# A nanobody against an AraC family activator

The target is an AraC family multidrug resistance transcriptional activator from Breznakia.

Target sequence: MPVQVKQFMVDWVKQHVASTPTLDEMAHAVGYSTYYCSRHFKELTGMTYKVYVSKCKLEAIASELIMTNETITVIAQRYGYASSDVLSRAFYKQYQKSPSAYRKQYMDIKGA

Starting nanobody, numbered sequentially rather than by an antibody scheme: EVQLVESGGGLVQAGGSLRLSCVASGIISFFHLMAWYRQPPGNERDWVATIVFLGTDYADSVKGRFTVSRDNAKNTLYLQMNSLEPEDTATYYCWDQRNNIWGQGTLVTVSS

Folding the sequences together gives this model.
Amino acid sequence: MPVQVKQFMVDWVKQHVASTPTLDEMAHAVGYSTYYCSRHFKELTGMTYKVYVSKCKLEAIASELIMTNETITVIAQRYGYASSDVLSRAFYKQYQKSPSAYRKQYMDIKGA
Amino acid sequence: EVQLVESGGGLVQAGGSLRLSCVASGIISFFHLMAWYRQPPGNERDWVATIVFLGTDYADSVKGRFTVSRDNAKNTLYLQMNSLEPEDTATYYCWDQRNNIWGQGTLVTVSS
Repeated sequence: MPVQVKQFMVDWVKQHVASTPTLDEMAHAVGYSTYYCSRHFKELTGMTYKVYVSKCKLEAIASELIMTNETITVIAQRYGYASSDVLSRAFYKQYQKSPSAYRKQYMDIKGA
Repeated sequence: EVQLVESGGGLVQAGGSLRLSCVASGIISFFHLMAWYRQPPGNERDWVATIVFLGTDYADSVKGRFTVSRDNAKNTLYLQMNSLEPEDTATYYCWDQRNNIWGQGTLVTVSS
């Protein structure tokens, strides 16, 4: 798989992360079979497509926390989490902070 | 161990442009928060711009003139500075939130 196509897969996922894009949707966008994309995606990223999308969702949520004033509940609903508690547990695993603490830290950075 | 190295500073006339680079060793995972700060001579370090997964944020004093961007393939953070003013004179630092690491800085001098 050409390097440009590998980079396009990653960039496409970043651009569509809020919709929780399926492997089939990504494969269609890059013009390759689902099987071929799945194999090369794991080789490229070191993780399965599903795990990668989950990590990208949390990075997108981190962006929402600092770029908006929306509640944790609204953000959780936008990204398909069952509740703010479910989101907060997932977020803590990746960031070692709750969503509220992450937002507060950023506001302190700007104001200090 | 992670290091950040800024470059691209120098002397420029008011109204001019500069592009700063911050090259990171071994820190690019995917999408974590990075920022530019500046320290004017004899003053405290001030926040300039932030880049996160889904967007950017700017201090009011630089909005519309400065653009932060990132090339993850090159492990490089950029600051494009346009319409420079003498009050933009400072040592510019990049910052990696995940590792809490600062670069050594690059001096920008804007002459009238």

Every structure and outcome here is a computational prediction, and none comes from an assay.

## 1. Positions 50 and 52

Q: In the binder's CDR2, Thr50 hydrogen-bonds to and rests against target Tyr106, while Val52 lies on target Ser63, Ile66 and Met67. Judge p.Thr50Phe + p.Val52Leu: does predicted binding drop?

A: No, it climbs sharply, and this variant becomes the reference, the design on which later steps build. Phe50 gives up the hydrogen bond but spans target Tyr106, Ile109 and Lys110, and Leu52 keeps valine's partners. Larger hydrophobic side chains probably fill this surface better, though the two substitutions share the credit.

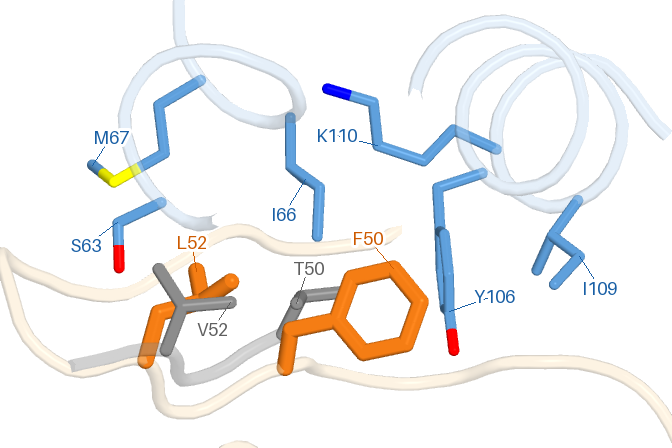
Substitutions p.Thr50Phe + p.Val52Leu near target Tyr106 and Ile66, with old side chains gray, new ones orange and target residues blue. Only one of the repeated predictions is pictured each time, with dashes for its possible hydrogen bonds; the text counts only contacts that most of the models share.

## 2. Positions 29 and 54

Q: Binder Ser29, in CDR1, grazes target Tyr52. Leu54, in CDR2, contacts target Ala60, Ser63 and Glu64, with a backbone hydrogen bond to Ser63. Does p.Ser29Ile + p.Leu54Thr weaken or strengthen the modelled association?

A: It weakens it greatly, and no reliable pose emerges. Losing leucine's hydrophobic reach is a plausible cause, but Ile29 may contribute.

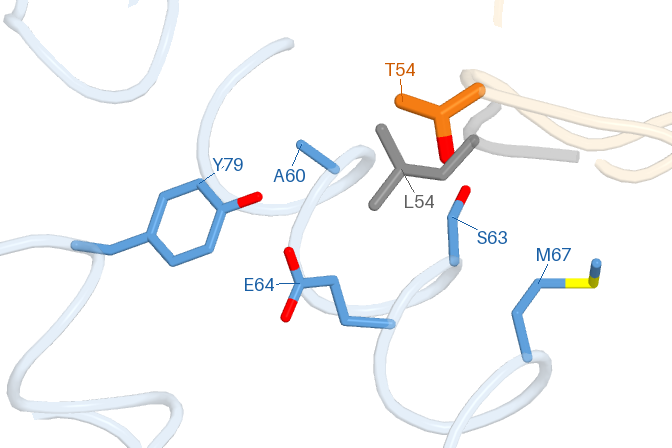
Substitution p.Leu54Thr beside target Ala60, Ser63 and Glu64.

## 3. Positions 33 and 50

Q: Binder Leu33, in CDR1, leans on target Tyr106, and Phe50 covers target Tyr106, Ile109 and Lys110. What is the predicted effect of p.Leu33His + p.Phe50Gln on binding?

A: Negative, and strongly so. His33 stays on Tyr106 and adds a hydrogen bond to target Tyr102, but Gln50 only brushes target Ile66 and Lys110. A new polar contact apparently cannot repay the lost aromatic packing.

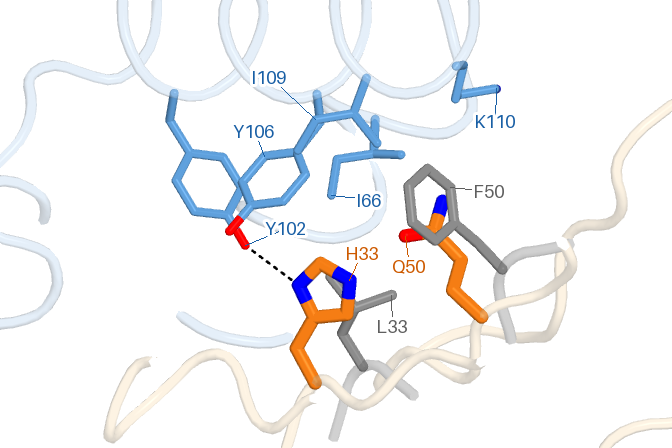
Substitutions p.Leu33His + p.Phe50Gln near target Tyr102, Tyr106 and Lys110.

## 4. Positions 31 and 97

Q: Binder Phe31, in CDR1, sits against target Val10 and Lys14, and Gln97, in CDR3, hydrogen-bonds to target Tyr102 and Tyr106. Is p.Phe31Met + p.Gln97Asn predicted to bind more tightly than the reference?

A: No, about as tightly, so the reference stays. Met31 moves to target Tyr52 and Cys56, and the shorter Asn97 keeps only the bond to Tyr106. Gains and losses may roughly cancel.

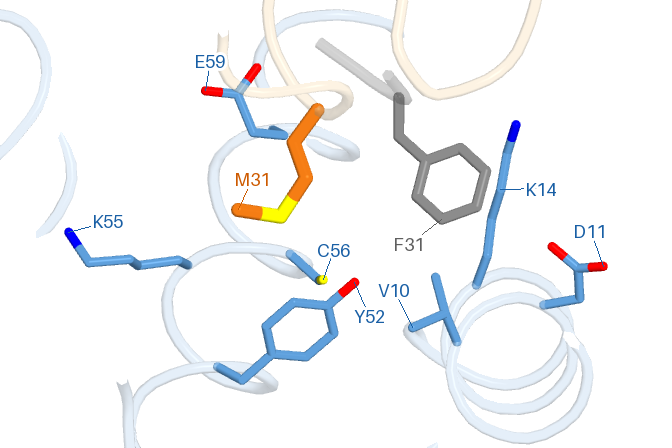
Substitution p.Phe31Met amid target Val10, Lys14, Tyr52 and Cys56.

## 5. Positions 50, 53 and 56

Q: Near the binder's Phe50, Phe53 nestles among target Lys14, Val17, Cys56, Glu59 and Ala60, with backbone hydrogen bonds to Lys14 and Ser63. Binder Thr56 skims target Met67. Does computed binding drop with p.Phe50Thr + p.Phe53Leu + p.Thr56Lys?

A: Yes, steeply, and the variant cannot be placed with confidence. Removing two well-packed rings at once is the likely cost, although the added lysine cannot be cleared.

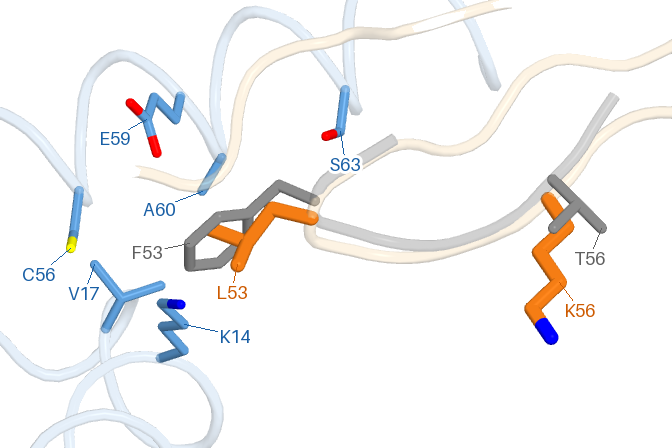
Substitutions p.Phe53Leu + p.Thr56Lys, with target Lys14, Val17, Cys56 and Ala60.

## 6. Positions 50 and 97

Q: Binder Phe50 and Gln97 both meet target Tyr106, one by packing and one by a hydrogen bond. Is p.Phe50Thr + p.Gln97Arg expected to weaken or strengthen the association?

A: To weaken it substantially. Thr50 recovers its hydrogen bond to Tyr106, and Arg97 bonds to target Tyr102 and Gln105. However, the pose shifts, and position 50 no longer reaches target Ile109 or Lys110. As in step 3, hydrogen bonds seem a poor exchange for the ring.

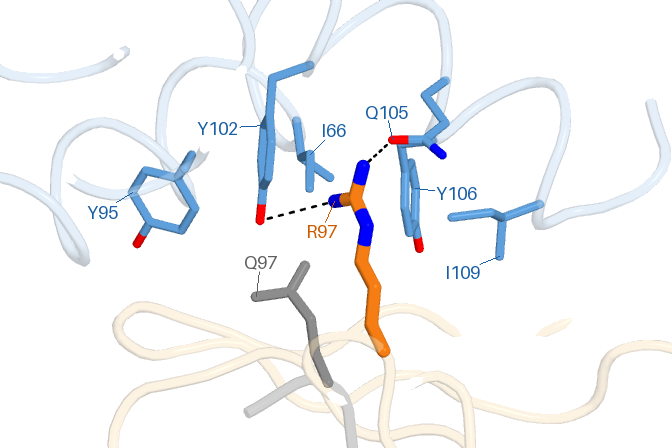
Substitution p.Gln97Arg near target Tyr102, Gln105 and Ile109.

## 7. Positions 33, 53 and 55

Q: Binder Leu33 touches target Tyr106, Phe53 occupies the site between target Lys14 and Ala60, and Gly55, in CDR2, just reaches target Met67. How does p.Leu33Trp + p.Phe53Val + p.Gly55Ile affect predicted binding?

A: Very negatively, leaving no dependable pose. Valine may underfill the site, tryptophan may crowd its neighbors, or isoleucine may strain a turn that suits glycine. This step cannot separate those explanations.

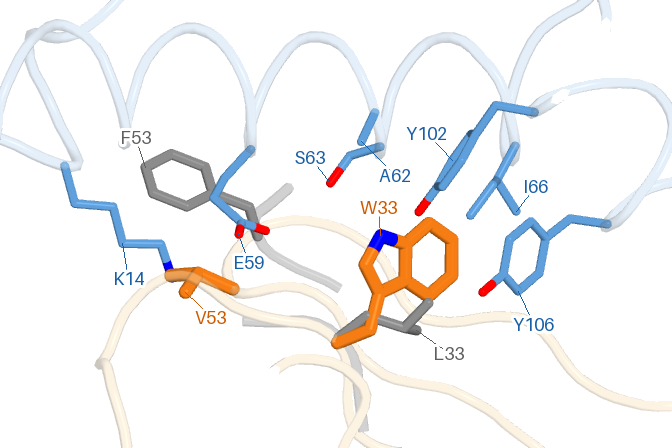
Substitutions p.Phe53Val + p.Leu33Trp laid onto the earlier design's pose, near target Lys14, Glu59 and Tyr106.

## 8. Positions 29 and 31

Q: Binder Ser29 has only a glancing contact with target Tyr52, while Phe31 rests on target Val10 and Lys14. Does p.Ser29Gln + p.Phe31Trp bind more tightly than the reference in the model?

A: Yes, more tightly, and it becomes the reference. Gln29 finds no lasting partner, and Trp31 keeps Val10 and Lys14. The broader ring may cover the valine and the lysine's hydrocarbon stem more fully, though neither substitution is tested alone.

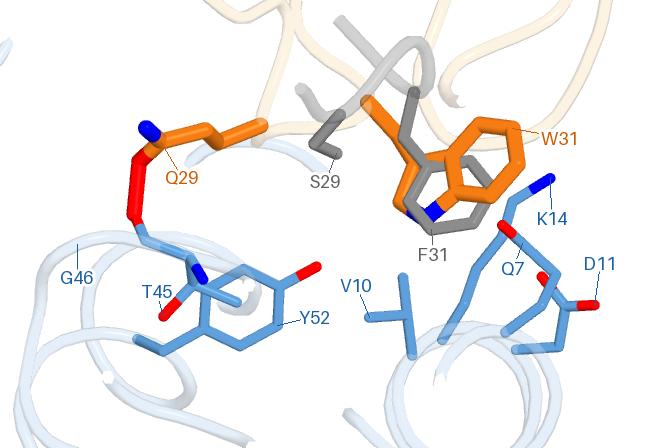
Substitutions p.Phe31Trp + p.Ser29Gln near target Val10, Lys14 and Tyr52.

## 9. Positions 32 and 97

Q: Binder His32, in CDR1, lightly touches target Glu59, and Gln97 lies against target Tyr102 and hydrogen-bonds to it. Judge p.His32Phe + p.Gln97Gly: does predicted binding drop?

A: Yes, it drops. Phe32 settles against Glu59, but Gly97 holds nothing steadily, and binder Trp31 leaves target Val10 and Lys14. Those losses probably outweigh the added packing.

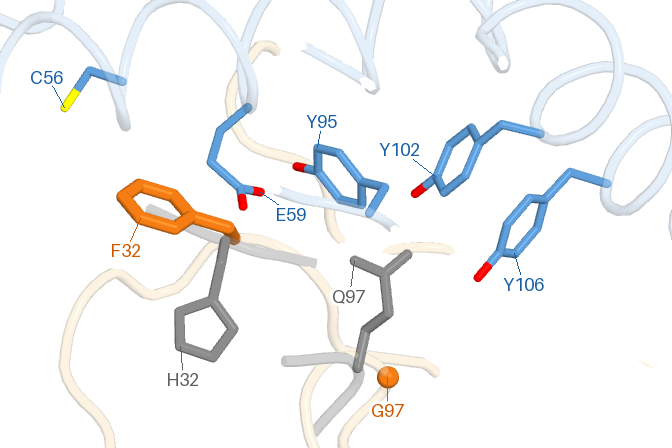
Substitutions p.Gln97Gly + p.His32Phe near target Tyr102 and Glu59.

## 10. Positions 27 and 54

Q: Binder Ile27, in CDR1, has no stable target contact, whereas Leu54 spans target Ala60, Ser63 and Glu64. Does p.Ile27Glu + p.Leu54Thr weaken or strengthen the computed association?

A: It weakens it severely. Glu27 also stays clear of the target. Thr54 keeps Ser63, backbone bond included, but loses Ala60 and Glu64. Together with step 2, this suggests that threonine is too short or too polar here.

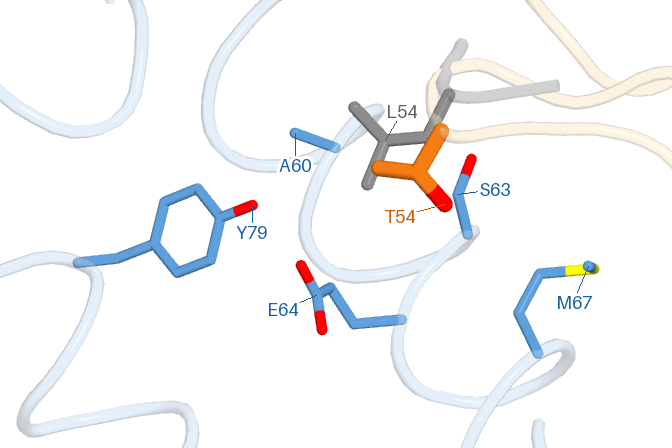
Substitution p.Leu54Thr, with target Ala60, Ser63 and Glu64.

## 11. Positions 52, 54 and 57

Q: In the binder's CDR2, Leu52 covers target Ser63, Ile66 and Met67, Leu54 covers target Ala60, Ser63 and Glu64, and Asp57 forms a salt bridge with target Lys110. What is the predicted effect of p.Leu52Ala + p.Leu54Phe + p.Asp57Met on binding?

A: Strongly negative. Phe54 keeps leucine's partners, but Ala52 reaches only Ser63, and Met57 meets Met67 and Lys110 without a charge to pair. Lost packing and the broken salt bridge are the likely costs, even though binder Arg98 gains a bridge to target Glu59.

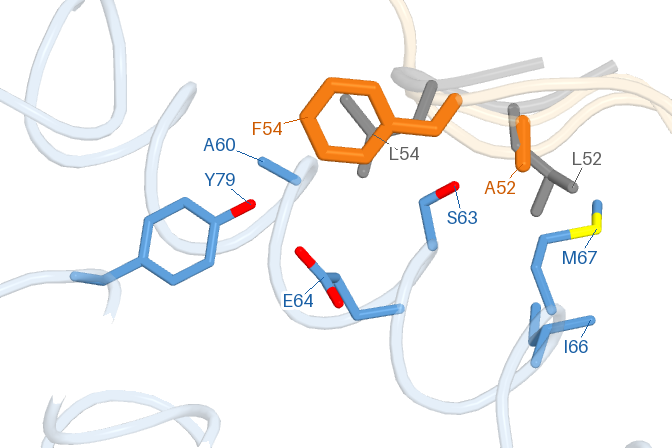
Substitutions p.Leu54Phe + p.Leu52Ala near target Ser63, Ile66 and Met67.

## 12. Positions 29, 52 and 53

Q: Binder Gln29 has no regular partner, Leu52 touches target Ser63, Ile66 and Met67, and Phe53 fills the site between target Lys14 and Ala60. Is p.Gln29Asn + p.Leu52Pro + p.Phe53Tyr predicted to bind more tightly than the reference?

A: No, far less tightly. Asn29 makes only faint contacts, and Tyr53 keeps the ring's packing but loses its backbone bond to Ser63. Pro52 lets go of Ile66, and binder Leu54 leaves target Ser63 and Glu64, suggesting that proline distorts the loop.

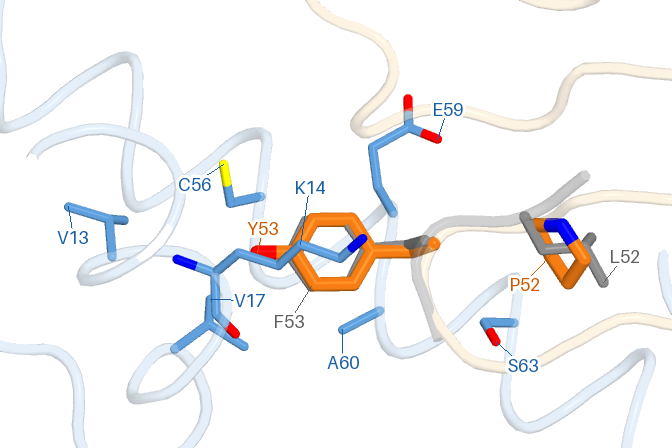
Substitutions p.Phe53Tyr + p.Leu52Pro near target Lys14, Glu59 and Ser63.

## 13. Positions 50 and 52

Q: Binder Phe50 and Leu52 together cover target Ser63, Ile66, Met67, Tyr106, Ile109 and Lys110. Does modelled binding drop with p.Phe50Ile + p.Leu52Val?

A: Yes, heavily. Ile50 retains only Tyr106 and Val52 only Ser63, while framework Trp47 of the binder loses target Ile109. Both new residues are hydrophobic, so size and shape appear to matter as well.

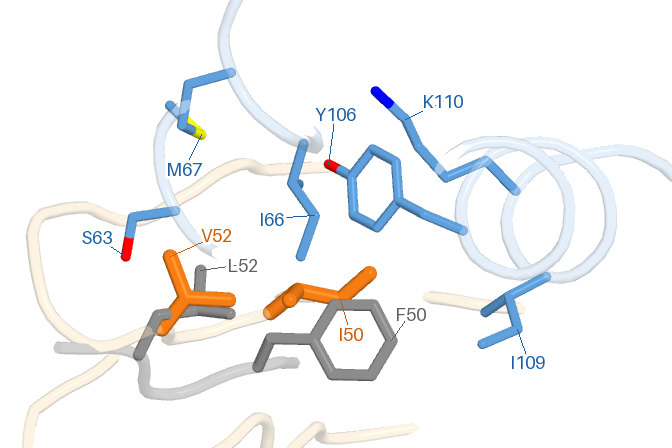
Substitutions p.Phe50Ile + p.Leu52Val near target Ser63, Ile66, Tyr106 and Ile109.

## 14. Positions 32 and 57

Q: Binder His32 brushes target Glu59, and Asp57 pairs its charge with target Lys110. Does p.His32Lys + p.Asp57Gln weaken or strengthen the predicted association?

A: It weakens it greatly. Lys32 forms no salt bridge with Glu59 and hardly touches it. Gln57 contacts target Met67 and hydrogen-bonds to Lys110, but is neutral. With step 11, this points to a preference for an acid at 57, though Lys32 may also cost something.

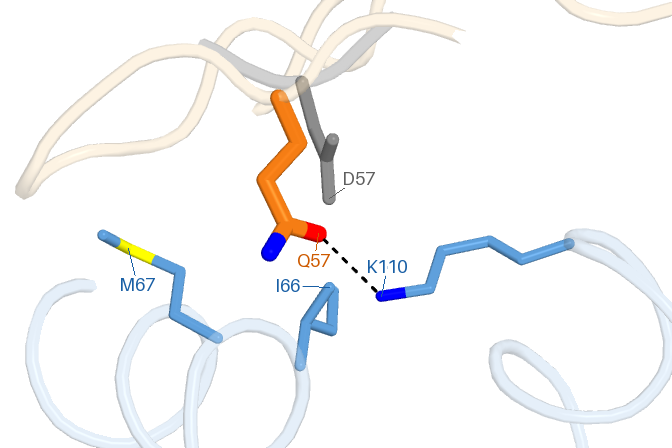
Substitution p.Asp57Gln near target Met67 and Lys110.

## 15. Positions 32, 33 and 53

Q: Binder His32 grazes target Glu59, Leu33 rests on target Tyr106, and Phe53 sits among target Lys14, Val17, Cys56, Glu59 and Ala60. What is the computed effect of p.His32Phe + p.Leu33Met + p.Phe53Tyr on binding?

A: Positive, and this is the new reference. Phe32 lies against target Tyr52, Cys56 and Glu59. Met33 keeps Tyr106, adds target Ile66 and makes a backbone hydrogen bond to Glu59. Tyr53 preserves the ring's packing, and binder Trp31 trades target Val10 for a hydrogen bond to target Asp11.

Broader CDR1 contact probably helps, but no single substitution can be credited. Phe32 and Tyr53 also appear in steps 9 and 12, so a variant's setback need not condemn all its parts.

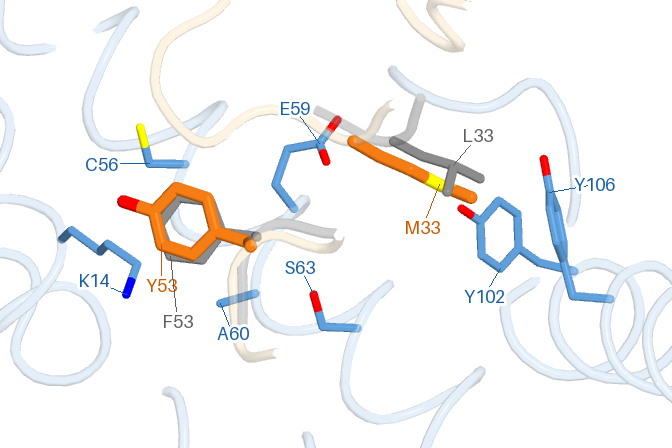
Substitutions p.Phe53Tyr + p.Leu33Met near target Lys14, Glu59 and Tyr106.

## 16. Positions 31, 55 and 97

Q: Binder Trp31 engages target Asp11 and Lys14, Gly55 skims target Met67, and Gln97 hydrogen-bonds to target Tyr102 and Tyr106. Is p.Trp31Asp + p.Gly55Phe + p.Gln97Gly expected to bind more tightly than the reference?

A: No, much less tightly, and no credible pose is found. The variant removes two contacting side chains, may bring an acid close to Asp11, and replaces a flexible glycine. Any of these could contribute.

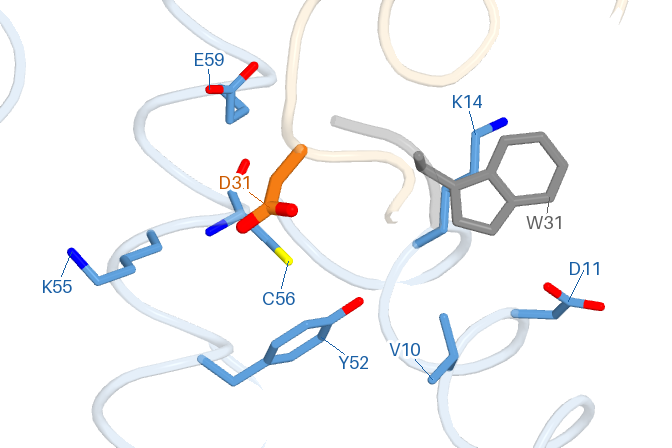
Substitution p.Trp31Asp laid onto the earlier design's pose, near target Val10, Asp11 and Lys14.

## 17. Positions 56 and 95

Q: Binder Thr56 just reaches target Met67, and Trp95, in CDR3, just reaches target Tyr106. Judge p.Thr56Asn + p.Trp95Tyr: does predicted binding drop?

A: Yes, sharply. Asn56 still grazes Met67, and Tyr95 has no consistent partner. The pose shifts, and binder Phe30 leaves target Val10, Leu44 and Thr45. The local contacts do not explain so large a loss; perhaps Trp95 supports the binder's own loops.

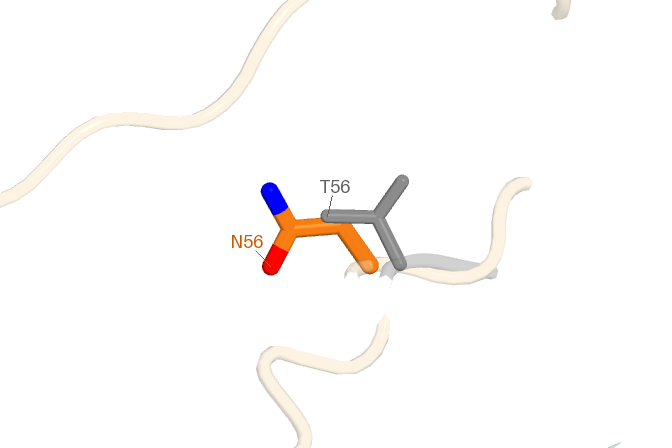
Substitution p.Thr56Asn, with no target residue close enough to be drawn.

## What the target wants

The best design is the reference from step 15, which carries the substitutions of steps 1, 8 and 15. It has a confidently modelled interface and is predicted to bind far better than the starting nanobody.

Final sequence: EVQLVESGGGLVQAGGSLRLSCVASGIIQFWFMMAWYRQPPGNERDWVAFILYLGTDYADSVKGRFTVSRDNAKNTLYLQMNSLEPEDTATYYCWDQRNNIWGQGTLVTVSS

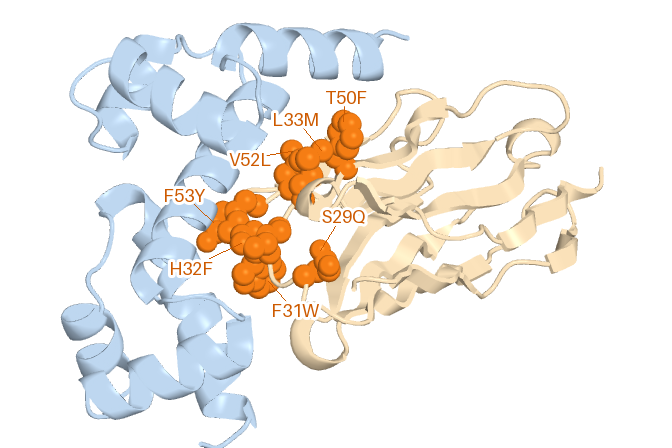
The final complex, with the target pale blue, the binder pale orange and side chains that differ from the start as orange spheres.

The predictions favor broad hydrophobic and aromatic coverage of the target's helices. In the binder's CDR2, that means phenylalanine at 50 against target Tyr106 and Lys110, leucine at 52 on target Ile66 and Met67, an aromatic ring at 53 between target Lys14 and Ala60, and leucine at 54 across target Ala60, Ser63 and Glu64. Framework Trp47 adds contact with target Ile109.

In CDR1, they favor large side chains: Phe30 on target Val10, Leu44 and Thr45, Trp31 on target Asp11 and Lys14, Phe32 on target Tyr52 and Cys56, and Met33 on target Ile66 and Tyr106. The favored polar contacts include binder Asp57 with target Lys110, binder Gln97 with target Tyr102 and Tyr106, and backbone bonds from binder residues 53 and 54 to target Ser63.

Since every step combines substitutions, the cautions are inferences. The predictions argue against shrinking positions 50, 52, 53 or 54, trading the ring at 50 for hydrogen bonds, neutralizing 57, or putting proline at 52 or glycine at 97. They also favor leaving Gly55, Thr56 and Trp95 alone, however little these touch the target.